Mutations in a minibinder against a YlbF family regulator

The target was a YlbF family regulator from Eubacteriales, possibly a single domain of the full protein.

Target sequence: MMDEGKLSIPFFPDTEDIRQGTKKLTDMICHTEDYKCYQKDLTVLKEQEELYRKFKEFRGKSLYLQLEKGQEQYFEKIESLHSEYKDVLTEPVVVDFLSAEQRMCKLMRLVYDGIAENIKLDLSYMDEL

Starting binder, 63 residues: SKEELREAYDQVQERKKRNHEIIDKLEKEGKISKEEARIKKSFVDNDSDTASFIIKRLLAFLN

Predicted structure:
């Protein structure tokens, strides 16, 4: 570390090192079999344009139901939605994509949990929000 | 808002747990087969985990 006439300007911390570490991590994630399968299965699904359109429609409705507050009959509503889209959800291309997506969600959760476990931040002040 | 997203995240987690319990009960009562219960739980997990991931991304963006 060199102080060239300004006491208050440290050359560190090196945010470039953090950026490079982040790039290395994302490169590792993108080289996993899980990521490759996800991208391949997504591409295959997108090539079936009408099927992909219906699947997106299902996912939007599913997300909407999950975000609505206070639904007493949530199980019945989500089961009815799955039944409505049964033909879409049972297509092999969609089944494969859903499986690959689930594995990616699990992988990303491991990454996020690992970061939180190793970098402890005091967030107790959030109780006051 | 940020608070609404946090509440949504908690709601997704509670509904995931409750739906697993309902599916287990239906299987125990013989109203659905073991394989049907497995498939239903798989849909519950996929829906819930995707929604949770989206909400976490939105919360990170707002911060």
């Amino acid at each position: 570390m060199m102080d060239e006439g300004k006491l208050s300007i440290p050359f560190f911390p090196d945010t470039e090192d953090i950026r490079q570490g982040t790039k290395k991590l994302t490169d590792m994630i993108c080289h996993t079999e899980d990521y490759k399968c996800y991208q391949k299965d997504l591409t295959v699904l997108k090539e079936q344009e009408e099927l992909y359109r219906k699947f997106k429609e299902f996912r939007g409705k599913s997300l909407y139901l999950q975000l609505e507050k206070g639904q007493e009959q949530y199980f019945e509503k989500i089961e009815s939605l799955h039944s409505e889209y049964k033909d879409v959800l049972t297509e092999p291309v969609v089944v494969d994509f859903l499986s690959a997506e689930q594995r990616m969600c699990k992988l990303m959760r491991l990454v996020y949990d690992g970061i939180a476990e190793n970098i402890k931040l005091d967030l107790s002040y959030m109780d006051e929000l | 808002s940020k608070e609404e997203l946090r509440e949504a995240y908690d709601q997704v987690q509670e509904r995931k747990k409750r739906n697993h319990e309902i599916i287990d009960k239906l299987e125990k009562e013989g109203k659905i087969s073991k394989e049907e219960a497995r498939i239903k739980k798989s849909f519950v997990d996929n829906d819930s985990d995707t929604a949770s991931f989206i909400i976490k991304r939105l919360l990170a963006f707002l911060n």

The site was mostly helical. Binder helix 1 lay against target Gln66, the following loop and the aromatic pair Tyr74 and Phe75. Binder helix 2 ran from target Glu79 and His82 past Gln102 to Met108 and Tyr112. Every structure and every effect on binding came from a predictive model, and none was measured.

Variant 1. On this prediction, Q11R with R15S would make binding weaker than in the starting design. Binder Gln11 and Arg15, both on helix 1, had hydrogen-bonded to the target backbone at Gln66 and Glu68, with Arg15 also reaching Leu65 and Tyr74. The mutant could not be placed reliably on the target, so its contacts were unknown. The starting design remained the running best.

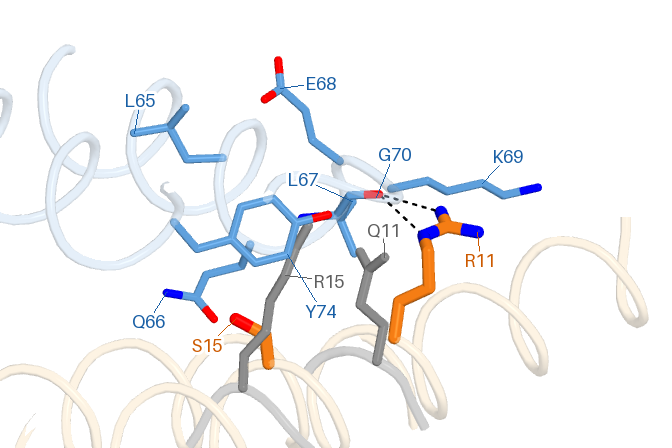
Q11R and R15S near target Gln66, Glu68 and Tyr74, with old side chains in gray, new ones in orange and target residues in blue. Here and below, any dashes link polar atoms that lie close in one sampled model; the description keeps to bonds found in a majority of the models.

Variant 2. Binding was modelled for E3F with N46E, and the pair hurt it. Binder Glu3 on helix 1 had only grazed target Leu129, while Asn46 on helix 2 had rested against target Leu98. Again no dependable arrangement of the complex emerged, leaving the cause unresolved.

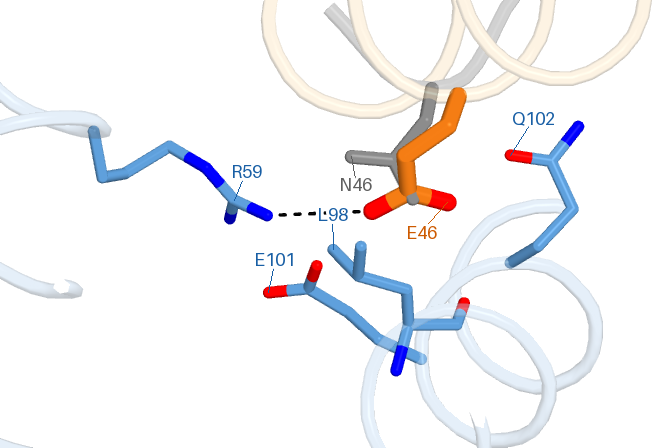
N46E near target Arg59, Leu98, Glu101 and Gln102.

Variant 3. Owing to N19S and F43L, the complex was predicted to strengthen. On helix 1, Ser19 kept its contact with target Phe75 but left Tyr74. On helix 2, Leu43 stayed against target His82 but left Leu89. Binder Lys2, Val12 and Asp47 gained contacts with target Met126, Gln66 and Ile78, respectively, although Asp47 lost a backbone hydrogen bond to Gln66. The smaller side chains may have let the helices settle more comfortably. Both mutations were carried forward.

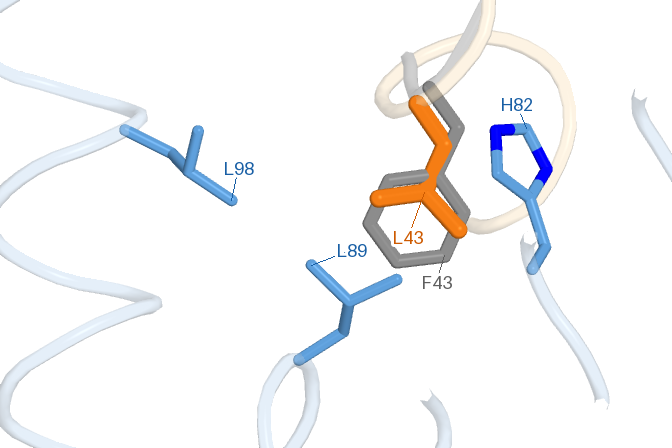
F43L near target His82, Leu89 and Leu98.

Variant 4. If S19D and R57F were engineered into the running best, the target would be expected to find it a looser partner. Asp19 lay against target Tyr74 as well as Phe75, while Phe57 on helix 2 lost most of the arginine's contact with target Tyr112. Binder Asp47 also left target Ile78. Shielding a carboxylate from water beside aromatic rings may have been costly, but the two mutations were not separated. Neither was kept.

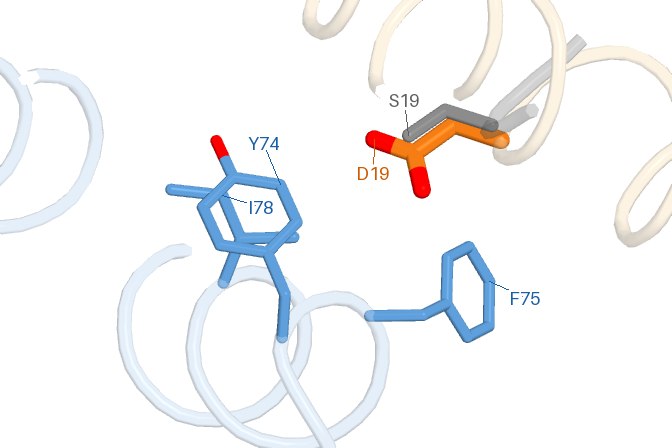
S19D near target Tyr74, Phe75 and Ile78.

Variant 5. Given E3M and R15L, the model expected essentially unaltered binding. Met3 made fuller contact with target Leu129. Leu15 gave up the arginine's hydrogen bonds to the target backbone and leaned on Gln66, Gln71 and Tyr74. New packing may have offset the lost bonds, or those bonds may have contributed little. The running best was retained.

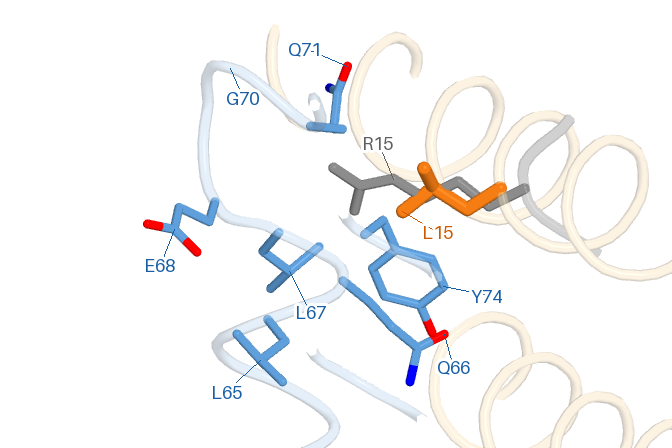
R15L near target Gln66, Glu68, Gln71 and Tyr74.

Variant 6. With D49E and T50F, the prediction was that the binder might well hold the target more avidly. Both sat midway along helix 2. The longer Glu49 kept the salt bridge to target Arg109 and lost a hydrogen bond to Gln102, but extended its packing from Gln102 to Cys105 and Lys106. Phe50 gave up the threonine's hydrogen bond to target Arg59 and lay against both Arg59 and Glu101. Broader surface coverage plausibly outweighed the lost bonds. Both mutations were carried forward.

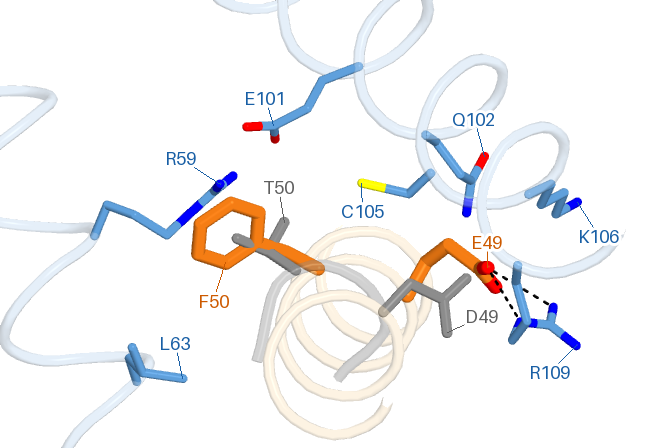
D49E and T50F near target Arg59, Glu101, Gln102, Cys105, Lys106 and Arg109.

Variant 7. On this prediction, Q11Y with L26N would weaken binding. Tyr11 rested on target Lys69 in place of the glutamine's hydrogen bonds to the backbone of Gln66 and Glu68. Farther along helix 1, Asn26 lost the leucine's hydrophobic contact with target Phe75. Either loss could have been responsible, and a salt bridge gained between binder Glu7 and target Lys69 did not compensate. The pair was dropped.

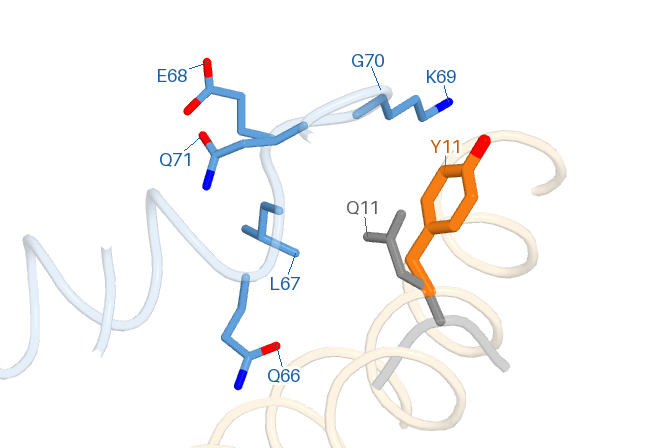
Q11Y near target Gln66, Glu68 and Lys69.

Variant 8. Binding was computed for D47S with R57W, which hurt it badly. Binder Asp47 on helix 2 had hydrogen-bonded to target Ser62 and His82, whereas the shorter, neutral serine reached only Ser62. Trp57 lay against target Tyr112 as the arginine had. The missing histidine bond was the most visible explanation, though the bulky tryptophan could have contributed. Neither mutation was kept.

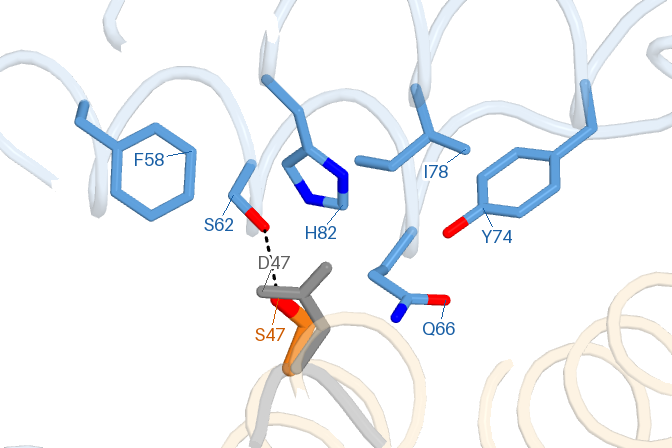
D47S near target Ser62, Gln66, Ile78 and His82.

Variant 9. Owing to D45N and D47T, the modelled complex weakened. Asn45 on helix 2 lost a backbone hydrogen bond to target Gln102 and scarcely reached it. Thr47 touched target Gln66 but bonded to neither Ser62 nor His82. This again suggested that a hydroxyl was a poor substitute for the carboxylate at binder position 47. The running best stood.

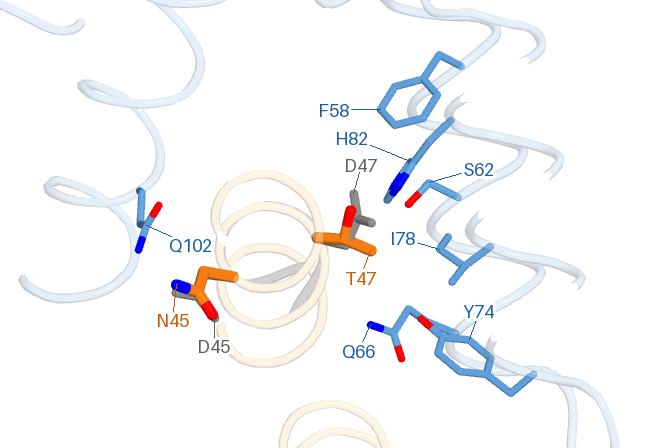
D45N and D47T near target Ser62, Gln66, His82 and Gln102.

Variant 10. If K2H, R15V, F50Y and K56L were built in, the target would be expected to find the binder much the same partner. His2 preserved the contact with target Met126, and Tyr50 those with target Arg59 and Glu101. Val15 lost the bonds to the target backbone but touched Gln71 and Tyr74. Leu56 on helix 2 stayed against target Arg109 without the lysine's salt bridge to Asp113. These polar contacts appeared replaceable, at least in this combination. The set was not adopted.

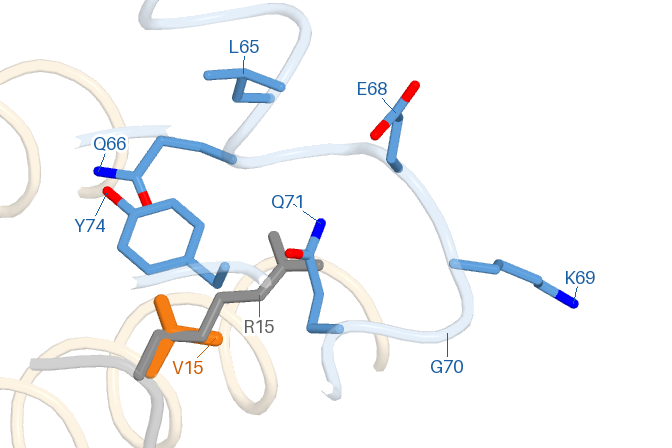
R15V near target Gln66, Glu68, Gln71 and Tyr74.

Variant 11. Given R6K, R15N, F53L and A60L, the model expected improved binding. Late in helix 2, Leu60 reached target Tyr112, Ile115 and Ala116, where alanine had made no lasting contact. Leu53 kept the phenylalanine's contacts with target Cys105, Met108 and Tyr112 and added Arg109. Asn15 replaced the arginine's backbone bonding with a hydrogen bond to target Gln66 and stayed on Tyr74, while Lys6 lost a marginal contact with target Met126. Covering the hydrophobic patch with Leu60 was a plausible source of the gain, but was not tested alone. All four were carried forward.

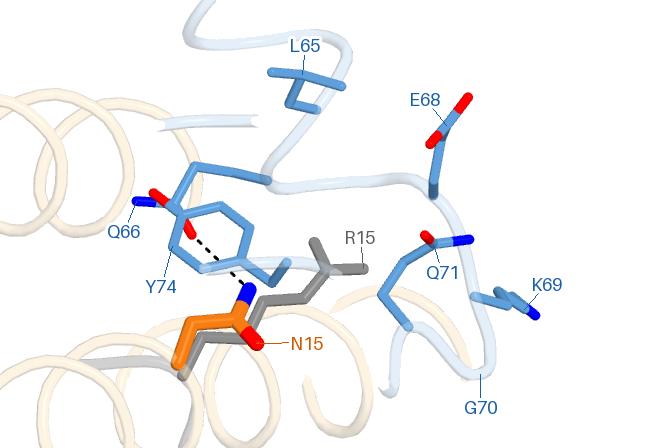
R15N near target Gln66, Glu68 and Tyr74.

Variant 12. With L58A and L62A, the binder was predicted to hold the target more avidly. Neither leucine had made a lasting target contact. Ala58 on helix 2 made none either, and Ala62 in the binder's tail only brushed target Leu123. The contacts did not explain the improvement. Both mutations entered the running best.

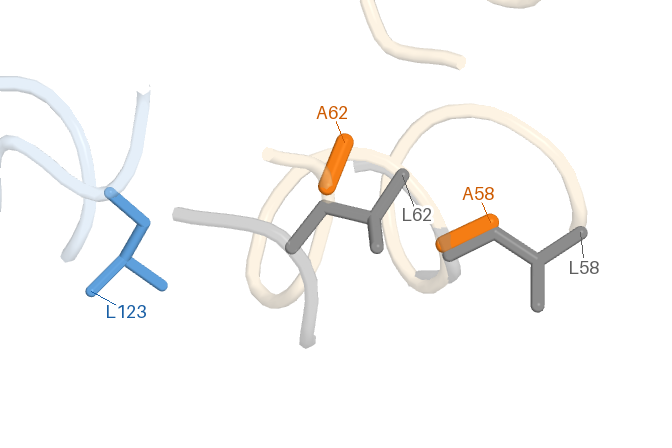
L58A and L62A shown with target Leu123.

Variant 13. On this prediction, N15A with S48H would make little difference to binding. Ala15 remained against target Tyr74 but lost the hydrogen bond to Gln66. His48 on helix 2 skimmed target Gln66, as the serine had, and also Arg109. Binder position 15 once more seemed tolerant of substitution. The running best was unchanged.

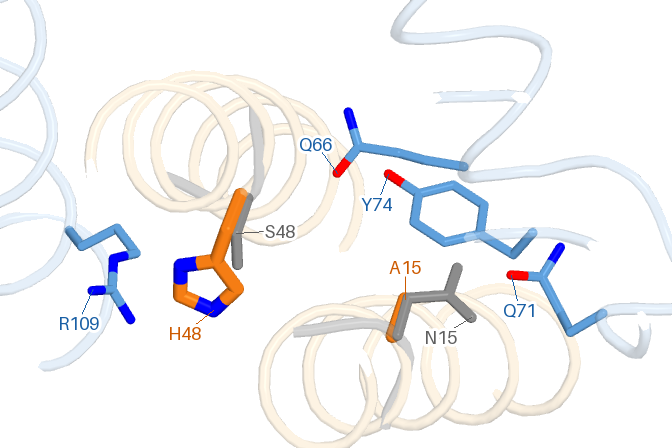
N15A and S48H near target Gln66, Gln71, Tyr74 and Arg109.

Variant 14. Binding was modelled for K40L, D47I, E49D and K56F, which together hurt it severely. Leu40, the shortened Asp49 and Phe56 lost their salt bridges to target Glu79, Arg109 and Asp113, respectively. Ile47 fitted against target Phe58, Ser62, Gln66 and Ile78, but the hydrogen bond to His82 was gone. Added packing apparently could not replace the polar pairing along helix 2, although the share of each mutation was unknown. All were discarded.

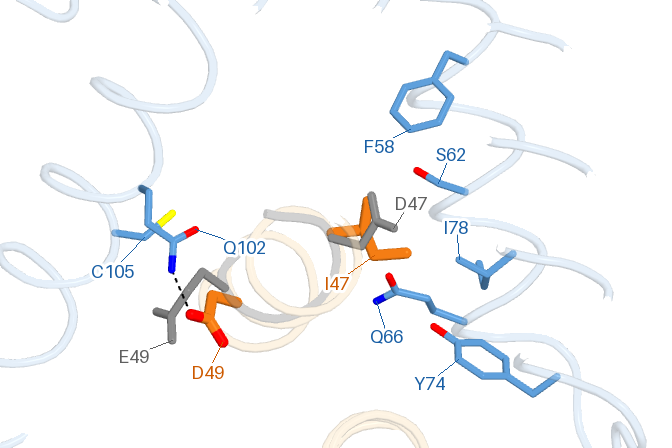
D47I and E49D near target Phe58, Ser62, Gln66, Ile78 and Gln102.

Variant 15. Owing to Q11F and L43I, the predicted complex weakened greatly. Phe11 had no side-chain amide to bond with the target backbone and only grazed Gln71. Nearby, binder Val12 lost its packing against target Gln66, and Asn15 its hydrogen bond. Ile43 kept contact with target His82 and added Leu89, so the disruption on helix 1 seemed the likelier cause. Neither mutation was kept.

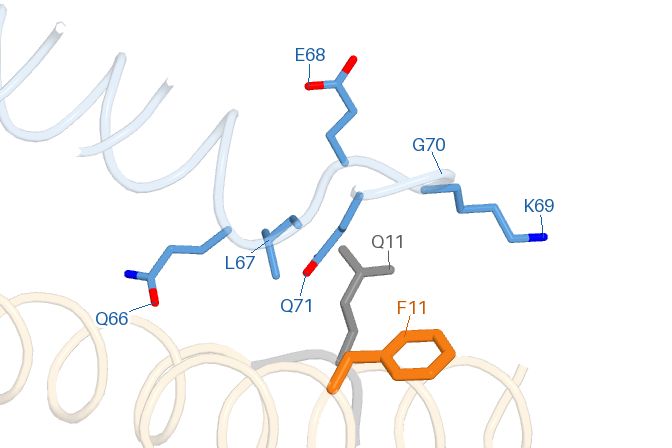
Q11F near target Gln66, Glu68 and Gln71.

Variant 16. If R18P and N63D were introduced, the target would be expected to find the binder a far looser partner. Binder Arg18 had hardly touched target Glu72, and Pro18 made no lasting contact, but proline lacks the backbone NH that a helix needs and may have distorted helix 1. The terminal Asp63 lost the asparagine's contact with target Met126. Helix 2 also lost interactions with target Gln102, Arg109 and Ala116, consistent with a wider shift. The pair was dropped.

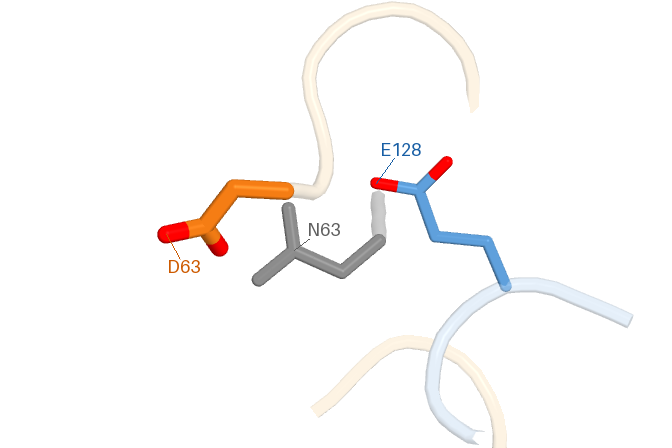
N63D near target Glu128, with the old binder superposed on the new pose.

Variant 17. Given L43Q, D47I, L53F and L60A, the model expected sharply diminished binding. Gln43 and Phe53 kept the target partners of the leucines they replaced. Ile47 touched target Phe58, Gln66, Ile78 and His82, but its side chain could not hydrogen-bond to the histidine. Ala60 still met target Tyr112 but fell short of Ile115 and Ala116. The losses at binder positions 47 and 60 were the most plausible causes, and the set was not adopted.

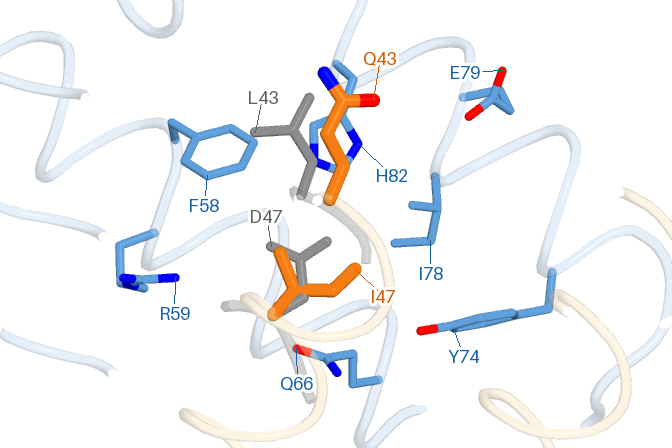
L43Q and D47I near target Phe58, Gln66, Ile78 and His82.

The best design overall was variant 12, which carried R6K, R15N, N19S, F43L, D49E, T50F, F53L, L58A, L60 from A60L, and L62A. It was predicted to bind far better than the starting design, and its interface was modelled with confidence.

Final sequence: SKEELKEAYDQVQENKKRSHEIIDKLEKEGKISKEEARIKKSLVDNDSEFASLIIKRALLFAN

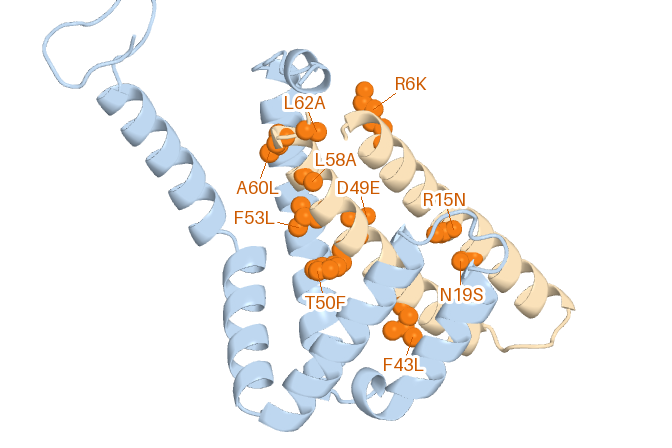
The final complex, with the target in pale blue, the binder in pale orange and side chains that differ from the start as orange spheres.

Because mutations always came in groups, the preferences at individual positions were inferred. The predictions most consistently favored two polar anchors on the binder: Gln11, whose amide bonded to the target backbone at Gln66 and Glu68, and Asp47, whose carboxylate bonded to target His82. Every variant that replaced either fared worse.

Around those anchors, the predictions favored leucines at binder positions 53 and 60 to cover the hydrophobic surface around target Tyr112, and an aromatic ring at 50 against target Arg59. The compact Ser19 and Leu43 suited target Phe75 and His82, with binder Ile22 and Ile23 also covering Phe75. Binder Lys40, Glu49 and Lys56 matched the charges of target Glu79, Arg109 and Asp113, although the last pairing appeared dispensable. Binder position 15 accepted varied side chains, and alanines at 58 and 62 helped for no evident reason.

The predictions argued against arginine or aromatic rings at binder position 11, hydroxyl or hydrophobic side chains at 47, and removing several salt bridges at once. More tentatively, they disfavored an acid beside the target's aromatic pair and a proline within helix 1.